Mutating a minibinder against the Euteleosteomorpha protein "Transport and"

Target sequence, possibly a single domain of the protein: MRKEEREKGRKEERRKLSSCLTALIKTEREAEVRRAAVHVITQLLRGLCDRTTQVLSEVLLDLYRALRWVVGSDPDDVAVLHAQLALEELDTIMRRFIFPEQKLQKKIVVLP

Starting binder sequence: GKKRKEEELKIYEKLLDKYYEIAAKKGNPKAKRFFKELLNDMKILIKAAIRRGSKEAAESLFKLFISVVSNH

The predicted pose of the binder on its target:
Amino acid sequence: MRKEEREKGRKEERRKLSSCLTALIKTEREAEVRRAAVHVITQLLRGLCDRTTQVLSEVLLDLYRALRWVVGSDPDDVAVLHAQLALEELDTIMRRFIFPEQKLQKKIVVLP
Amino acid sequence: GKKRKEEELKIYEKLLDKYYEIAAKKGNPKAKRFFKELLNDMKILIKAAIRRGSKEAAESLFKLFISVVSNH
Repeated sequence: MRKEEREKGRKEERRKLSSCLTALIKTEREAEVRRAAVHVITQLLRGLCDRTTQVLSEVLLDLYRALRWVVGSDPDDVAVLHAQLALEELDTIMRRFIFPEQKLQKKIVVLP
Repeated sequence: GKKRKEEELKIYEKLLDKYYEIAAKKGNPKAKRFFKELLNDMKILIKAAIRRGSKEAAESLFKLFISVVSNH
């Protein structure tokens, strides 16, 4: 019971932050602002604060979509480079969530 | 207006500098460099949030900075 209330409050703060960063990335005309937003994401994902990486896990899909948008759409080479680096870190994290070692993807097709 | 947004930004910059200096005195050289880079990013992002009129975004960004420098 006590865990659920704290976790819900922290999830809401993380979603607000993710929404803020993705909006700045997608809508800011100044490359300096977009670079800063992507750079913050990259630094948090690199785990200078390990707890921060765990905190971001709930918004990983939103961050992934924003970073992909940068790579495909942003004319600024520095922003694109940082987004590519962030996507490499994020891909590693997402693979652990989707395909954990103990849940091997073994499909047995039963034919009639 | 514009003058109110400039005053709001100055308040955020003062608070960011204050908490950066507190954290930098405690941290090792690598942590100090990380906090400085984050400080610079936060000033850019909070300025943009204030320009856009998004007080919620400015607050969320400021809280992120405080969380990182306080938990290190």

All structures here were modeled, so every effect on binding is a prediction and not a measurement.

Step 1. Changing binder Asp41 to Asn, Met42 to Tyr and Val68 to Ile was expected to reduce affinity sharply. On helix 2, Asp41 had hydrogen-bonded to target His39 and Met42 had touched target Val40; on helix 3, Val68 had grazed target Leu44. The variant yielded no reliable complex, and no individual mutation could be blamed.

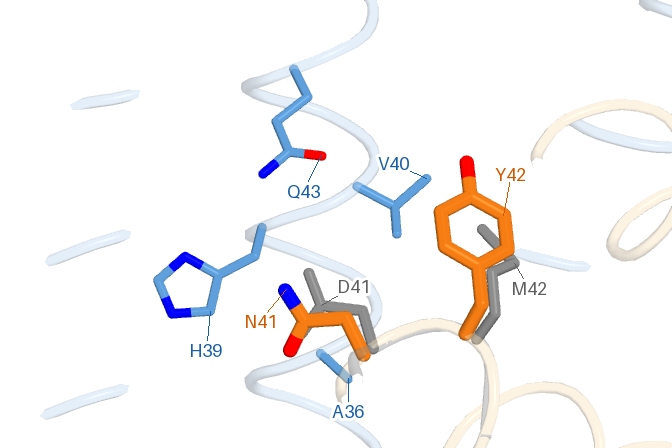
Asp41 to Asn and Met42 to Tyr near target Ala36, His39, Val40 and Gln43, with old side chains gray, new ones orange and target residues blue. Throughout, dashed lines are the polar contacts of just the one model drawn; the text counts only contacts that most of the models share.

Step 2. Ala48 to Arg, on helix 2, was predicted to be severely damaging. The alanine's methyl group had rested against target Val33, and with arginine the binder could not be placed confidently. A long, charged side chain probably did not fit this close, nonpolar contact.

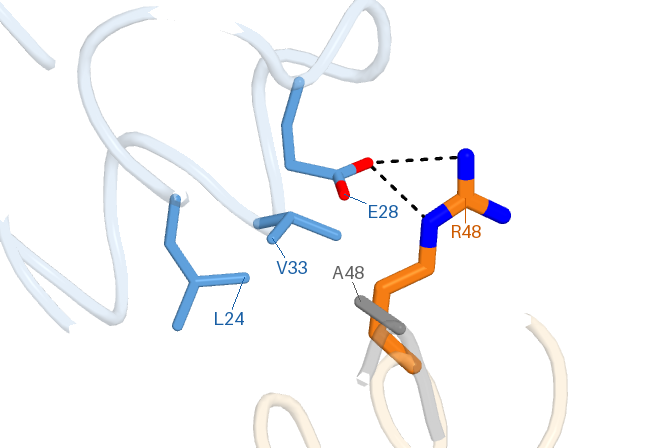
Ala48 to Arg beside target Leu24, Glu28 and Val33.

Step 3. Ser67 to Phe, on helix 3, was expected to enhance affinity. Serine had made no lasting contact, whereas the ring reached target Val55, presumably burying more hydrophobic surface. This variant became the baseline.

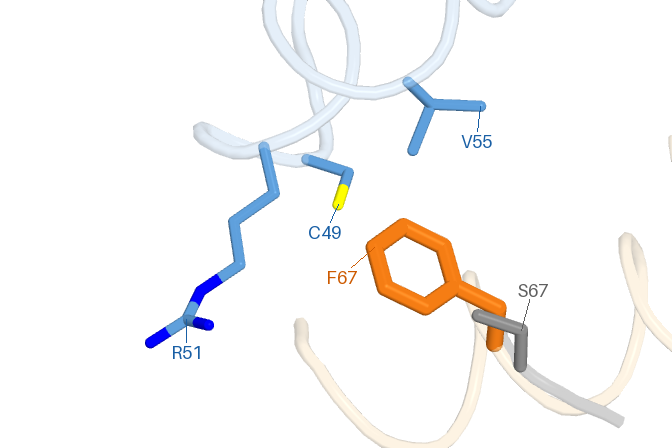
Ser67 to Phe near target Cys49, Arg51 and Val55.

Step 4. Together, Glu37 to Met, Arg52 to Glu and Phe67 to Asn were predicted to be very damaging. Met37 still touched target Gln43 but gave up the hydrogen bond. Arg52, on helix 2, had hydrogen-bonded to target Thr27 and paired with target Glu28; glutamate put like charges together instead. Asn67 lost target Val55. Any of these could have contributed.

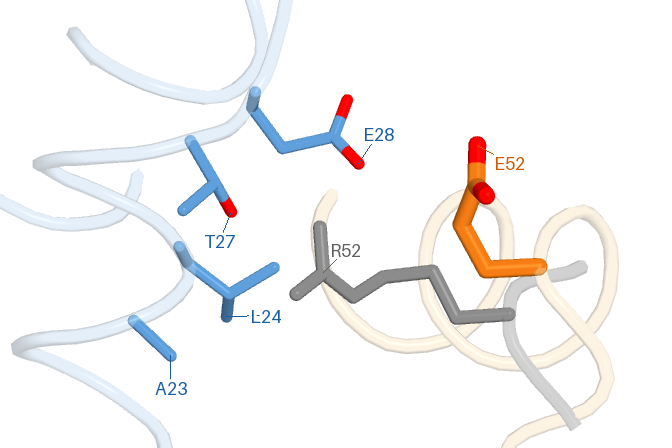
Arg52 to Glu near target Leu24, Thr27 and Glu28.

Step 5. Phe34 to Ala, Leu38 to Glu and Leu64 to Glu were jointly expected to reduce affinity. On helix 2, Ala34 lost the ring's contacts with target Gln43 and Leu48, and Glu38 only brushed target Val40, where leucine had packed. On helix 3, Glu64 kept target Leu17 but lost Leu44. Removing a ring and putting charges beside nonpolar residues were both plausible costs.

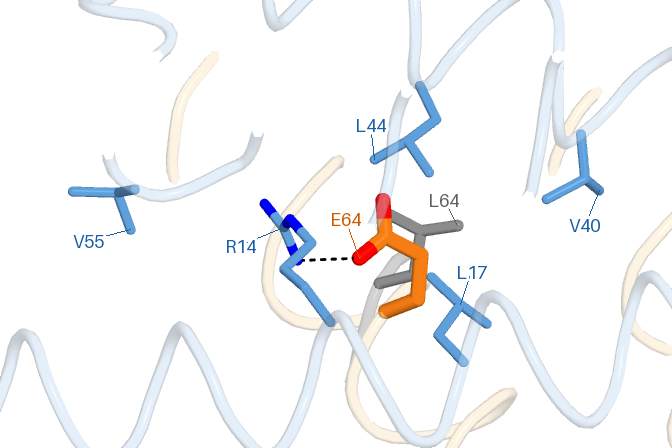
Leu64 to Glu near target Leu17, Val40 and Leu44.

Step 6. With Phe34 to Ser, Arg52 to Trp and Phe67 to Val, a large loss of affinity was predicted. No dependable binding mode emerged. The mutations removed both contacting phenylalanine rings and the charge that had paired with target Glu28, so their effects could not be separated.

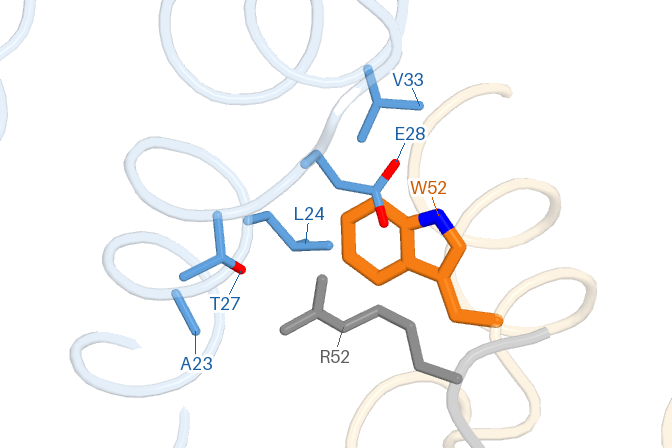
Arg52 to Trp, overlaid on the baseline pose, near target Thr27, Glu28 and Val33.

Step 7. Leu38 to His, Ala48 to Tyr and Phe67 to Tyr were expected to reduce affinity greatly. The original residues had met target Val40, Val33 and Val55, respectively, and the variant's placement was uncertain. Crowding at position 48 would fit step 2, although added polarity at the other sites may also have mattered.

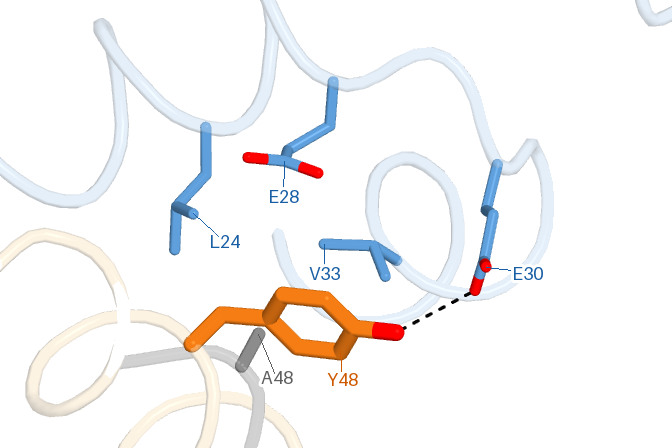
Ala48 to Tyr near target Leu24, Glu28 and Val33.

Step 8. The combination of Asp41 to Asn, Ala48 to Leu and Arg52 to Ala was predicted to be highly damaging. It gave no trustworthy complex. Leucine added bulk beside target Val33, and alanine could not reproduce the arginine's bonds to target Thr27 and Glu28. The role of Asn41, facing target His39, remained unresolved.

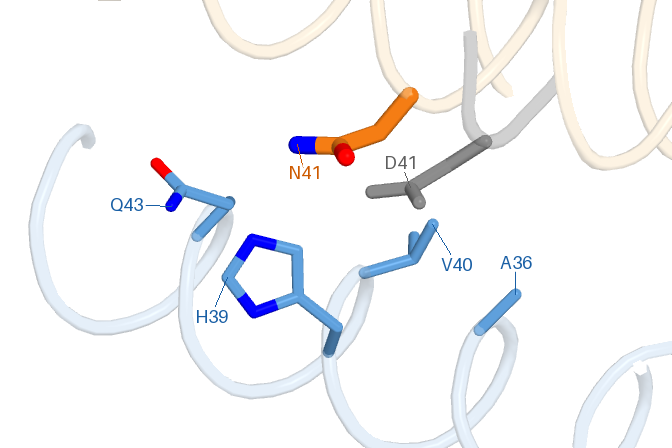
Asp41 to Asn near target Ala36, His39, Val40 and Gln43.

Step 9. Ala48 to Met was expected to reduce affinity steeply. Even this flexible, uncharged replacement for the methyl against target Val33 left the binder without a convincing pose. Taken with the arginine, tyrosine and leucine variants, it pointed to size as the limit.

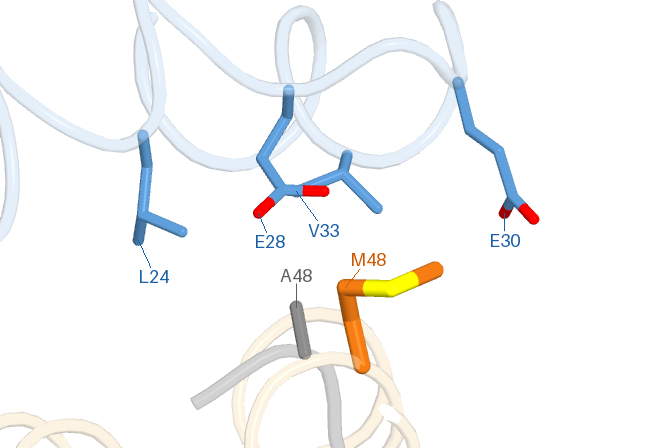
Ala48 to Met near target Leu24, Glu28 and Val33.

Step 10. Asp41 to Val, Leu45 to Ile and Ala57 to Leu were together predicted to be severely damaging. Leu45, on helix 2, had nestled among target Leu24, Val33, Ala36, Ala37 and Val40, and Ala57, on helix 3, had touched target Cys20. No reliable complex formed. Altered shape at either site, or losing the Asp41 hydrogen bond, might explain this.

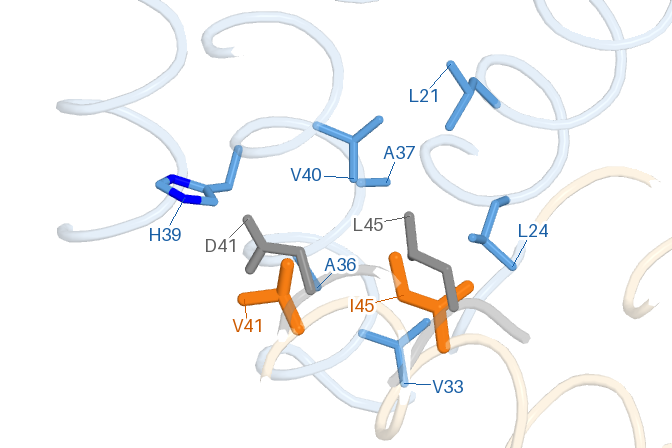
Leu45 to Ile and Asp41 to Val near target Leu24, Val33, Ala36, His39 and Val40.

Step 11. On its own, Leu45 to Phe was expected to reduce affinity drastically. The binder again lacked a credible placement. Since both residues are hydrophobic, the pocket between target Leu24 and Val40 seemed to select for shape, with too little room for a rigid ring.

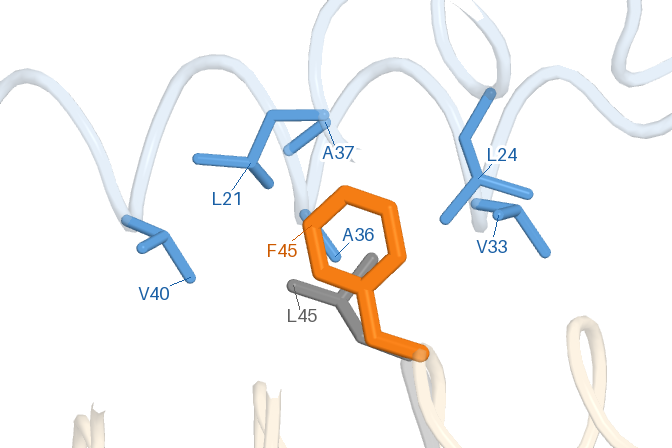
Leu45 to Phe among target Leu24, Val33, Ala36, Ala37 and Val40.

Step 12. Asp41 to Asn, Ala49 to Val and Asn71 to His were predicted to be advantageous as a set. Asn41 kept target Ala36 and hydrogen-bonded to target Gln43 in place of His39. Val49, on helix 2, reached target Leu24, which alanine had not. His71, on helix 3, replaced packing against target Arg51 with a backbone hydrogen bond.

Elsewhere, Phe67 gained target Leu48 and Leu38 shifted from target Val40 to Gln43, while Glu37 lost its hydrogen bond and binder Arg51 its salt bridge to target Glu28. All three mutations entered the baseline. Credit could not be divided, but Asn41 now seemed an unlikely sole cause in steps 1 and 8.

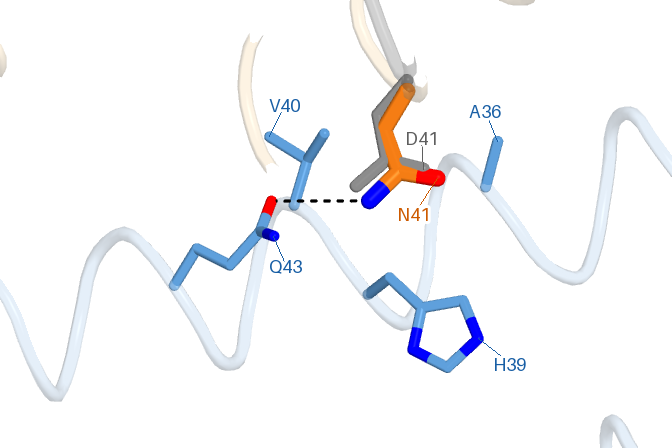
Asp41 to Asn beside target Ala36, His39, Val40 and Gln43.

Step 13. Glu37 to Arg was predicted to be tolerated, with essentially no change in affinity. Both side chains only skimmed target Gln43, suggesting that charge mattered little at this edge of helix 2. The baseline kept Glu37.

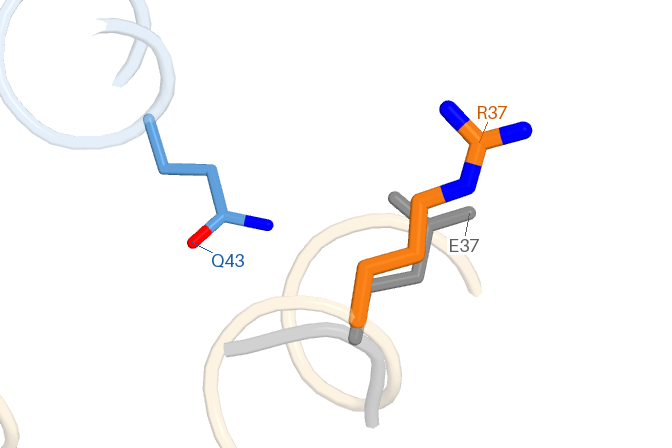
Glu37 to Arg near target Gln43.

Step 14. Met42 to Phe, Leu45 to Met and Leu61 to Tyr were expected to reduce affinity substantially. Phe42 pressed more closely on target Val40. Tyr61, on helix 3, extended beyond target Cys20 to Leu17, Leu21 and Leu24, hydrogen-bonding to the target backbone. However, Met45 lost target Val33, Val49 lost target Leu24 and Phe67 lost target Leu48. The bulkier residues may have made their contacts by displacing the existing packing.

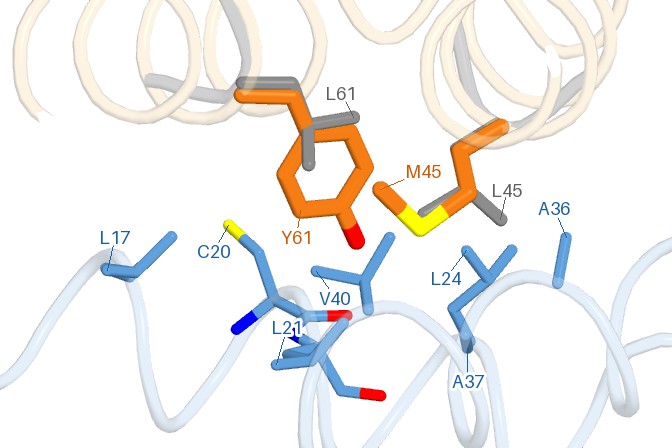
Leu45 to Met and Leu61 to Tyr near target Leu17, Cys20, Leu21, Leu24 and Val40.

Step 15. Leu38 to Gln was predicted to be strongly damaging. Glutamine still lay against target Gln43, but Asn41 lost its hydrogen bond to that residue and Leu45 lost target Leu24. Leucine may have helped seat helix 2, consistent with the setbacks in variants carrying glutamate or histidine here.

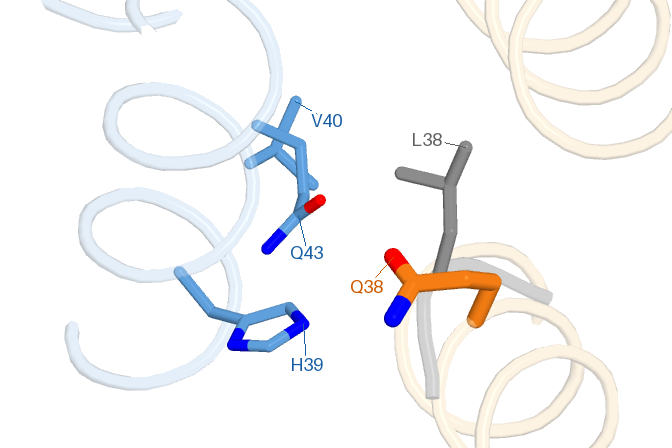
Leu38 to Gln near target His39, Val40 and Gln43.

Step 16. Glu59 to Arg, Ser60 to Val and Leu64 to Ala, all on helix 3, were expected to enhance affinity. Arg59, where glutamate had no steady contact, formed a salt bridge with target Glu13, though near the like-charged target Lys16. Val60 packed against target Lys16 and Leu17, which serine had only brushed. Ala64 kept target Leu17 but lost Leu44.

Ala57 also left target Cys20, and Lys63 lost its salt bridge to target Glu13. All three mutations joined the baseline. Because Ala64 gave up the same contact as Glu64, that loss alone seemed a poor explanation for step 5.

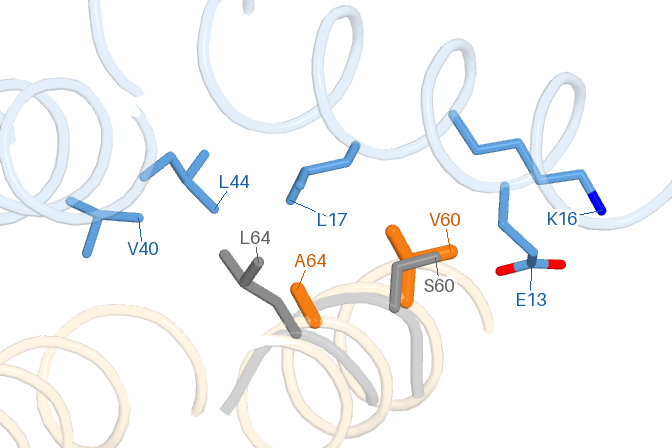
Ser60 to Val and Leu64 to Ala near target Lys16, Leu17 and Leu44.

Step 17. Arg59 to Met was predicted to be tolerated, leaving affinity about the same. Methionine made no lasting contact, removing both the attraction to target Glu13 and the repulsion from target Lys16, which may have offset each other. Arg52 added packing against target Glu28. The previous gain therefore probably owed more to positions 60 and 64 than to the new salt bridge. The baseline kept Arg59.

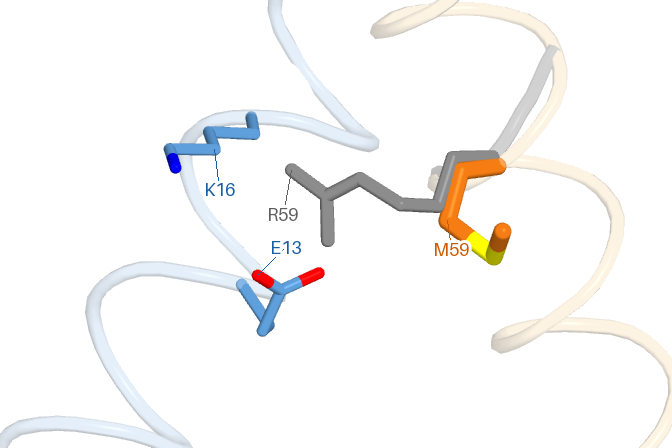
Arg59 to Met near target Glu13 and Lys16.

The best design came from step 16, with a confidently modeled interface and much higher predicted affinity than the start. It carried Asn41, Val49, Arg59, Val60, Ala64, Phe67 and His71, although His71 was no longer among the steady contacts.

Final binder sequence: GKKRKEEELKIYEKLLDKYYEIAAKKGNPKAKRFFKELLNNMKILIKAVIRRGSKEAARVLFKAFIFVVSHH

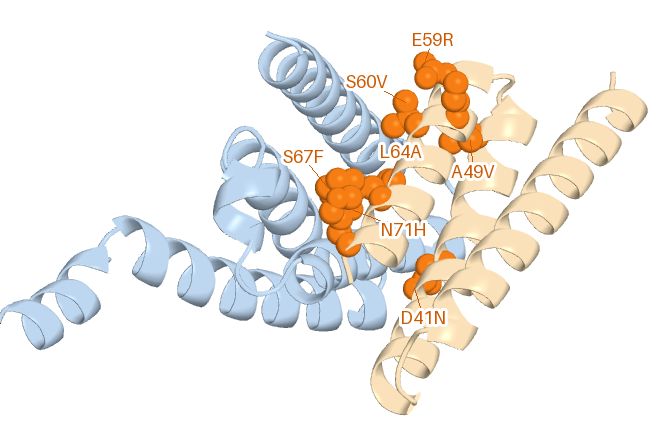
The final complex, with the target pale blue, the binder pale orange and side chains that differ from the start as orange spheres.

Overall, the predictions favored closely fitted nonpolar side chains. On binder helix 2, these were leucine at 45 in the pocket around target Val33 and Val40, a residue as small as alanine at 48, and leucine at 38 against target Gln43. On helix 3, phenylalanine at 67, against target Val55 and Leu48, was the only gain traced to a single mutation.

Support from grouped mutations was less direct. It favored Val49 against target Leu24, Val60 with Ala64 against target Leu17, and keeping Phe34 against target Gln43. It also favored Asn41 hydrogen-bonding to target Gln43 and a positive Arg52 facing target Thr27 and Glu28. Positions 37 and 59 tolerated the substitutions tested singly. The predictions argued against bulk at 48, a reshaped side chain at 45, polarity at 38 and, more tentatively, negative charge at 52 or 64.